Minibinder mutations against molybdopterin-guanine dinucleotide biosynthesis protein B

The target was molybdopterin-guanine dinucleotide biosynthesis protein B from Limosilactobacillus.

Target sequence: MAITLQIIGHKKSGKTLITTALIERLSKEGYRIAALKHDAHNAAMDVPTTDSARMSNAGANQVILQSATEFFFHQKSNVPTLTEMVESLSDDNDFVLIEGHKEATQYPQILLLKPGEDPTNIAPTTPLKTGSIFSGTNADLLGKNTIVNWCYNYLKQIKENT

Starting binder: MRVYVGPPPPGARVAERFTFVLPGVEIRMDITEDGALYRSSTPTTDDPEAAERTARRFLRKLLERAGNPDPEIRIARR

The predicted pose of the binder on its target:
Amino acid sequence: MAITLQIIGHKKSGKTLITTALIERLSKEGYRIAALKHDAHNAAMDVPTTDSARMSNAGANQVILQSATEFFFHQKSNVPTLTEMVESLSDDNDFVLIEGHKEATQYPQILLLKPGEDPTNIAPTTPLKTGSIFSGTNADLLGKNTIVNWCYNYLKQIKENT
Amino acid sequence: MRVYVGPPPPGARVAERFTFVLPGVEIRMDITEDGALYRSSTPTTDDPEAAERTARRFLRKLLERAGNPDPEIRIARR
Repeated sequence: MAITLQIIGHKKSGKTLITTALIERLSKEGYRIAALKHDAHNAAMDVPTTDSARMSNAGANQVILQSATEFFFHQKSNVPTLTEMVESLSDDNDFVLIEGHKEATQYPQILLLKPGEDPTNIAPTTPLKTGSIFSGTNADLLGKNTIVNWCYNYLKQIKENT
Repeated sequence: MRVYVGPPPPGARVAERFTFVLPGVEIRMDITEDGALYRSSTPTTDDPEAAERTARRFLRKLLERAGNPDPEIRIARR
């Protein structure tokens, strides 16, 4: 299983800048890296309010609704889960980076902040660190190079200890 | 699930879009509102045949893990 790190933040927080730089640095050191980006063109708006969609979002495996099994099966077969995508990327890579997907809670997260943003309004869980590429921001890690270096050392340390 | 190699046709409504960056290839996965999956790829080296082999292997592994071990894969039409 590849060592996985998620980089989250709002639009224009620098997620792609940090992810790209981290890939370049890890690759230069001889590691194999994959990344996953979810381009949110989904209709978070499509049918968020149907009974079937709400039950699937709630993880209602024991849903007793007569049609729930058919709907649940359709949802499962239409879109691979984040876990399935990460596991598929892990087969041939040392590291997997996830850009975005902030609703996920199963991977370690770095949260990128813009000036004035409140981390509790963005991240569903406590991130390992907050970072910002913008001056004057209240974050643990300030500046692109500091953020990339921290992430690189974090990933390398885990890789060397396993 | 209907699975195609190539971009979705003009006018298709894409419900989900994922980009995977792997060594040698960038892979786009578009899932349309009517449930079709379109996989396209862009080589990031000068070896397009290797890039396509990587993209095909990745998609097959992903679909197998997602419960579709032997999908019929077709070429997208224009």

All structures and binding changes described here came from computer prediction, and none was measured experimentally.

Trial 1. S40V, in the binder's fourth strand, gave a better predicted binder. The serine had no stable partner, whereas the valine rested against target F71. Valine suits strands and offers a nonpolar surface to an aromatic ring, which may explain the gain, although the binder also adopted a different pose. This became the working design.

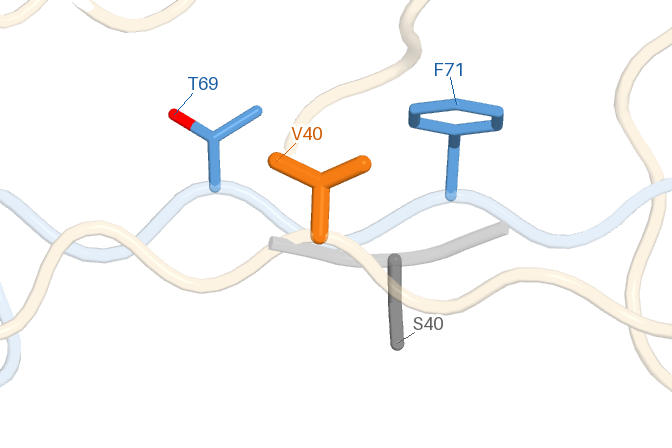
S40V is shown near target T69 and F71, with the old binder overlaid on the new pose, the old side chain gray, the new one orange and target residues blue. Throughout, dashed lines are the polar contacts of just the one model drawn; some don't hold up in repeat predictions, and the text doesn't count them.

Trial 2. R57V and L63E, both in the binder's helix, left predicted binding about level and were not kept. Position 57 lost its salt bridge to target D92, while E63 retained the leucine's contact with target F73 and also reached Q75. Binder Y4 gained a backbone hydrogen bond to target H74, so gains may have offset the loss.

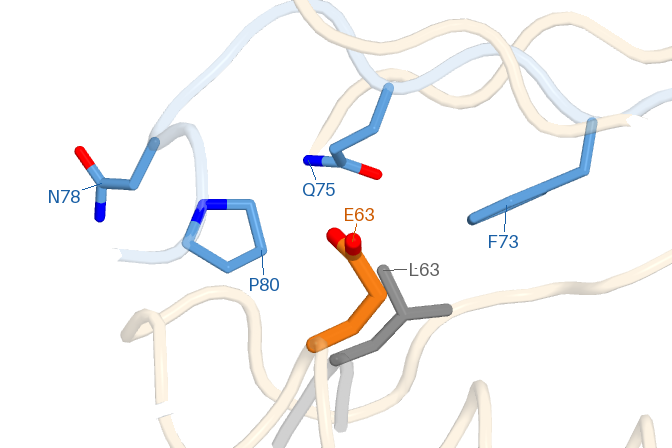
L63E is shown with target F73, Q75, N78 and P80.

Trial 3. With A66P in the helix and R74H in a loop, the binder was predicted to bind more weakly, and both were dropped. A66 had touched target N78 and P80 and hydrogen-bonded to N78 through its backbone. Proline lost all of this, while binder H74 only grazed target E70. The pose shifted, and binder K61 lost its salt bridge to target D92. Helix distortion by proline is a plausible cause, though neither mutation was tested alone.

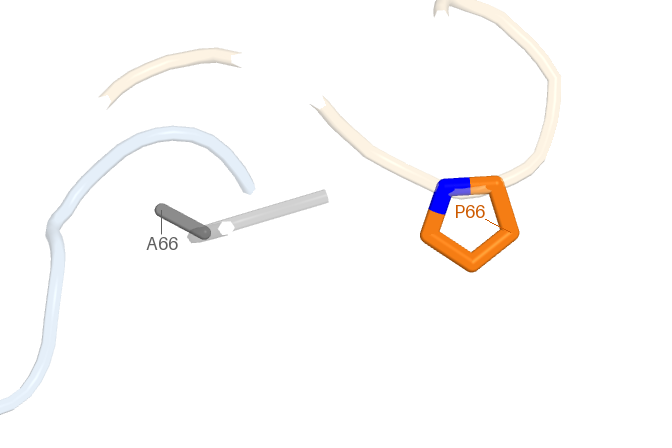
A66P is shown with the old binder overlaid on the new pose and no target residue close enough to draw.

Trial 4. G6W in a loop and R28Y in the third strand made little difference to predicted binding. The tryptophan found target F71 where glycine had no lasting contact, but the tyrosine gave up a salt bridge to target D46. The two effects may have cancelled, and neither mutation was retained.

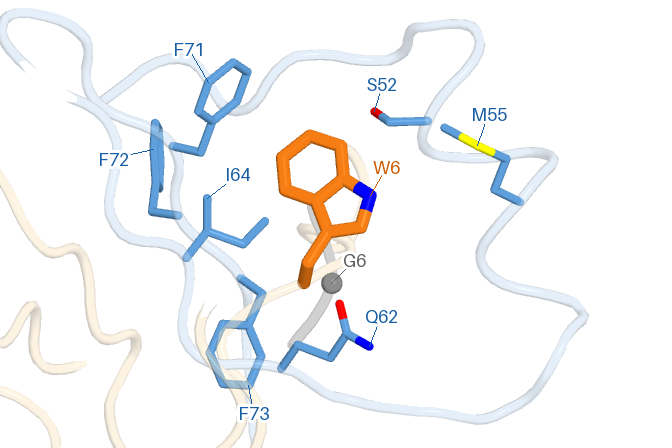
G6W is overlaid on the new pose among target S52, M55, Q62, I64 and F71 to F73.

Trial 5. L37K in the fourth strand, paired with R77L near the C-terminus, was predicted to bind about as well as the working design, which stayed. Position 37 exchanged contact with target H74 for M45, perhaps using the lysine's nonpolar stem. Position 77 only brushed target T69 and E70 with either side chain.

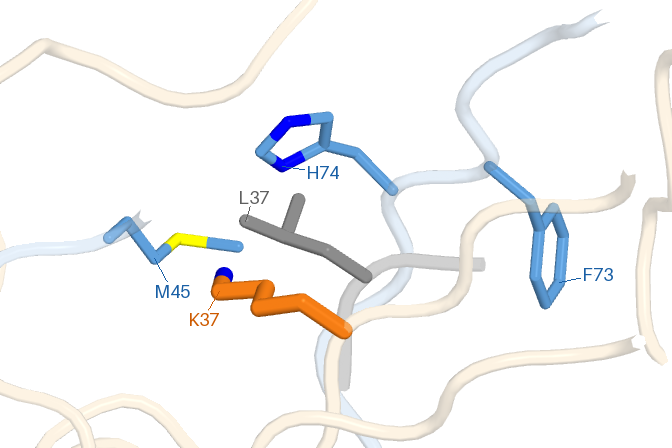
L37K is shown with target M45, F73 and H74.

Trial 6. F20L, in the second strand, left predicted binding essentially unchanged and was not adopted. The smaller leucine still met target L36 and M85 but no longer reached L89, and the pose shifted, trading several contacts elsewhere. An aromatic ring therefore seemed dispensable at this hydrophobic position.

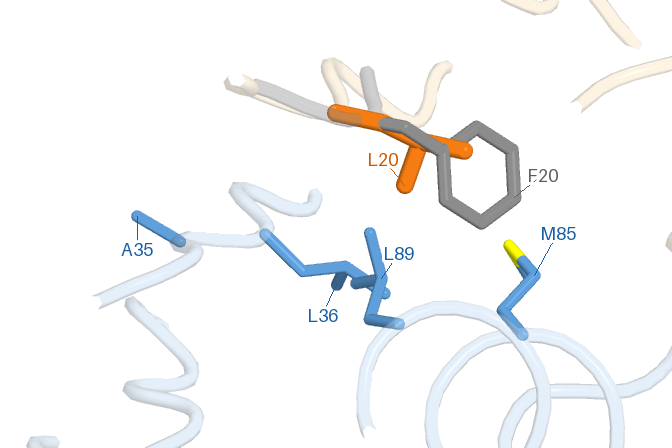
F20L is shown with target A35, L36, M85 and L89.

Trial 7. A66E with R77L made a poorer predicted binder, and the pair was discarded. The glutamate kept the backbone bond to target N78 and the contact with P80, and added a hydrogen bond to S77, but stopped packing against N78. Binder L77 remained marginal. Since R77L had appeared in a neutral pair in trial 5, A66E was the likelier cause, possibly because it placed a larger, negative side chain near target E84.

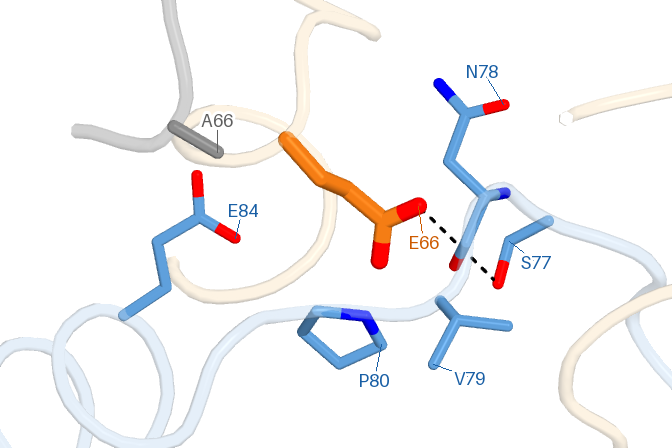
A66E is shown with target S77 to P80 and E84.

Trial 8. Predicted binding held steady with F18L, in the second strand. Leucine met the same target residues as phenylalanine, L36, H38, M85 and H101, suggesting that a smaller hydrophobic group sufficed. New hydrogen bonds from binder residues 14 to 16 to target H41 and N42 brought no net benefit, and F18 stayed.

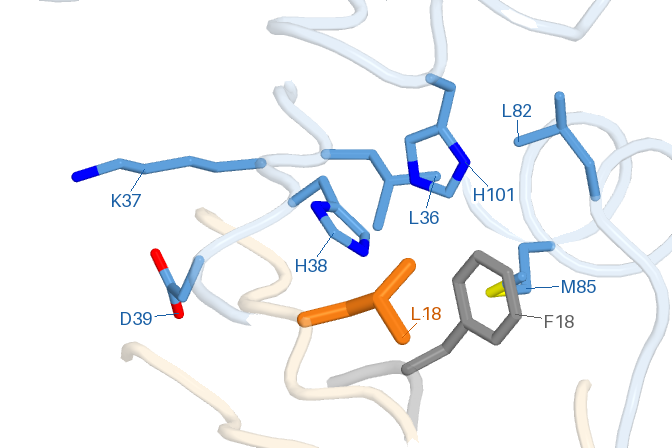
F18L is shown with target L36 to D39, L82, M85 and H101.

Trial 9. R77S was neither a better nor a poorer predicted binder and was set aside. The arginine in the binder's tail had only skimmed target T69 and E70, so little was apparently lost when serine made no consistent contact.

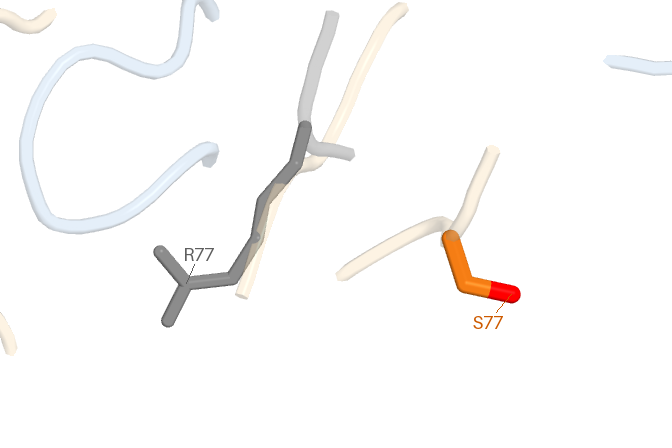
R77S is overlaid on the new pose, with no target residue near enough to draw.

Trial 10. Combining D34E in a loop with R65N in the helix scarcely moved predicted binding, so neither was kept. Position 34 swapped contact with target K76 for a backbone hydrogen bond to H74. The shorter, neutral N65 still touched target E84 and hydrogen-bonded to S88, but lost E87 and the salt bridge to D91. That bridge was apparently either dispensable or compensated.

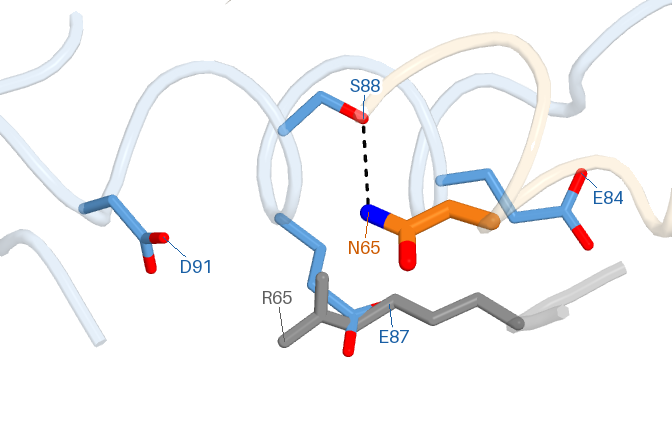
R65N is shown with target E84, E87, S88 and D91.

Trial 11. With Y4R in the first strand and R78A at the C-terminus, the binder was predicted to bind more tightly. Y4 had only glanced off target F72 and H74, whereas R4 paired its backbone with F73 and hydrogen-bonded to Q75. Position 78, previously unengaged, formed a backbone hydrogen bond with target T69. As the pose shifted, binder D34 paired with target K76, although binder L37, R39 and T42 each lost a contact. Better backbone pairing along this target strand may explain the gain, but neither mutation can be credited alone. Both joined S40V in the working design.

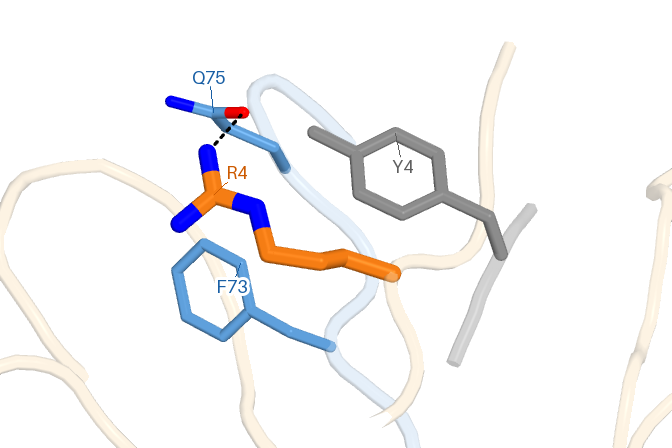
Y4R is overlaid on the new pose beside target F73 and Q75.

Trial 12. The loop mutation T32P produced a poorer predicted binder and was rejected. A faint contact with target M45 disappeared, as did the backbone bond between nearby binder D34 and target K76. Proline may have constrained the loop unfavorably, outweighing new contacts from binder M1 and V3.

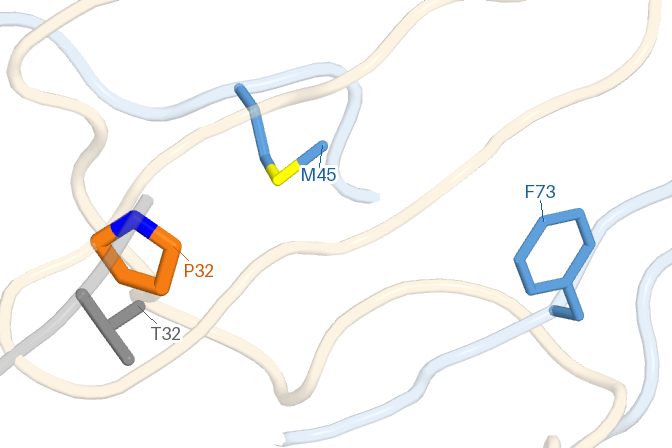
T32P is shown with target M45 and F73.

Trial 13. V3A, in the first strand, had no appreciable effect on predicted binding and was not carried forward. Valine had leaned on target F72, while alanine met F73. Backbone bonds formed to target F73 and H74 as the one to K76 vanished, suggesting that the pairing could rearrange at little cost.

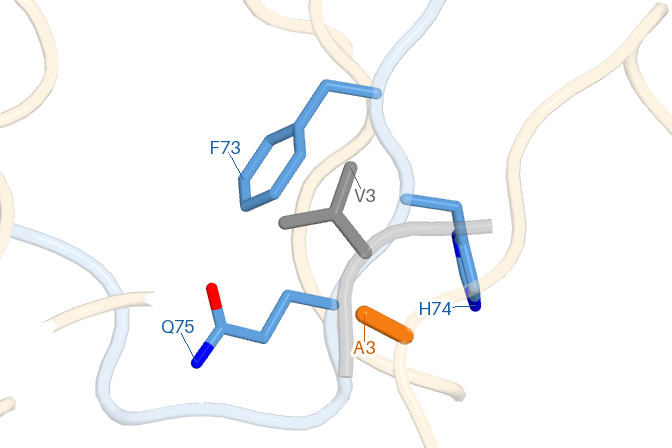
V3A is overlaid on the new pose beside target F73, H74 and Q75.

Trial 14. E26A, in the third strand, was predicted to bind much as before, and the working design stood. Glutamate had no regular partner and alanine only just reached target S56, consistent with a peripheral position.

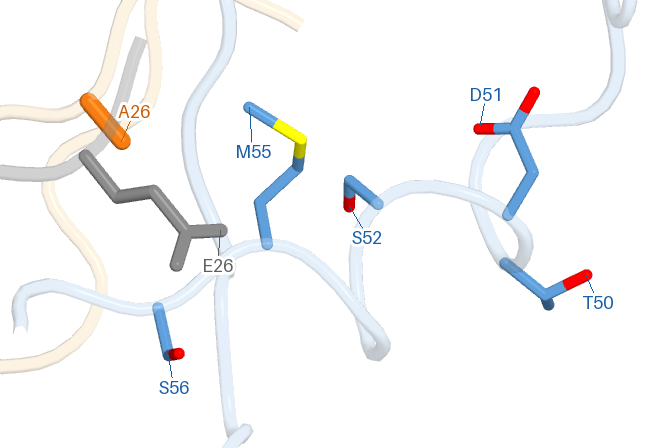
E26A is shown with target T50, D51, S52, M55 and S56.

Trial 15. A66G was predicted to bind more weakly and was dropped. Glycine preserved the backbone bond to target N78 but lost the contact with P80. The pose shifted, and binder G67 lost its own bond to N78. Alanine's methyl group probably supplied both a snug contact and helix stability, a balance that proline and glutamate may also have upset.

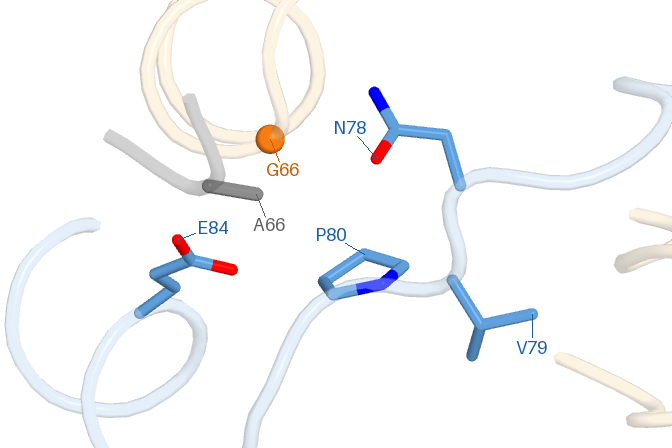
A66G is shown with target N78, V79, P80 and E84.

Trial 16. L62Y, in the helix, gave a far poorer predicted binder and was not kept. Tyrosine touched target P80, M85 and S88 just as leucine had, so its partners alone did not explain the drop. The pose shifted, binder R65 left target E84 and E87, and binder D34 lost its bond to target K76. The ring may have been too bulky for the helix to seat properly.

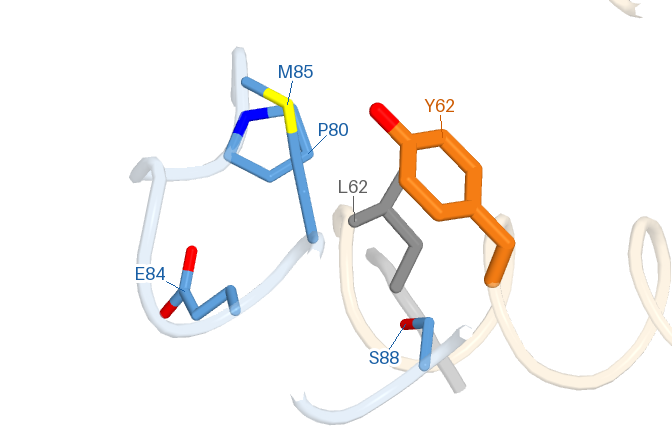
L62Y is shown with target P80, E84, M85 and S88.

Trial 17. E26M with L62F was predicted to bind much more weakly, and both were discarded. Position 26 stayed unengaged, and F62 retained target P80, M85 and S88. However, binder K61 lost its salt bridge to target D92, and binder R65 again left target E84. Given the neutral E26A and damaging L62Y, the ring at 62 was the likely cause, pointing to shape rather than tyrosine's hydroxyl.

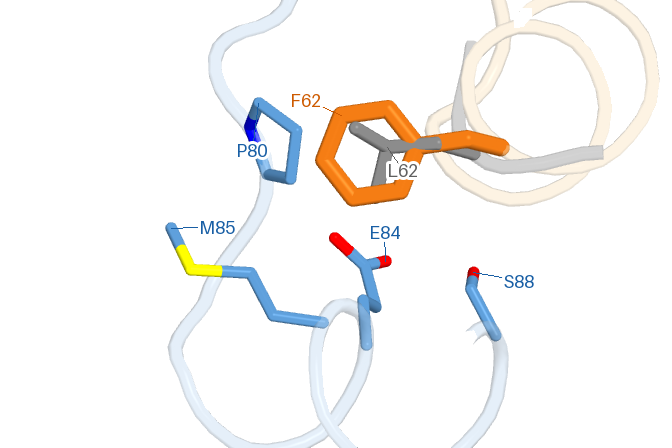
L62F is shown with target P80, E84, M85 and S88.

The best predicted binder overall came from trial 11 and carried Y4R, S40V and R78A. Its interface was modelled with confidence.

Final sequence: MRVRVGPPPPGARVAERFTFVLPGVEIRMDITEDGALYRVSTPTTDDPEAAERTARRFLRKLLERAGNPDPEIRIARA

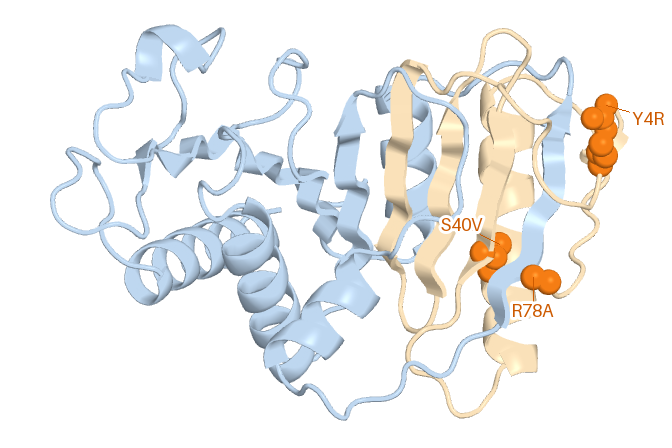
The final complex is shown with the target pale blue, the binder pale orange and side chains that differ from the start as orange spheres.

The predictions favored a binder that paired backbones with two stretches of the target. Binder residues 15 to 21 ran along target A35 to H41, while positions 4, 34, 36, 38, 40 and 78 bonded along target T69 to K76. Both improvements involved the latter stretch, through valine at 40 and through arginine at 4 together with alanine at 78. Binder positions 18, 20, 22 and 58 supplied hydrophobic side chains to the patch around target L36, M85 and L89, and leucine served as well as phenylalanine at either 18 or 20.

On the binder's helix, the predictions favored leucine at 62 and alanine at 66, both against target P80. Basic residues at 61 and 65 complemented target D91 and D92, although the salt bridge from 65 did not appear essential. The results argued most strongly against aromatic rings at binder position 62, and also against proline at 32 and glycine at 66. Proline and glutamate at 66, tested only in pairs, were probably unfavorable too.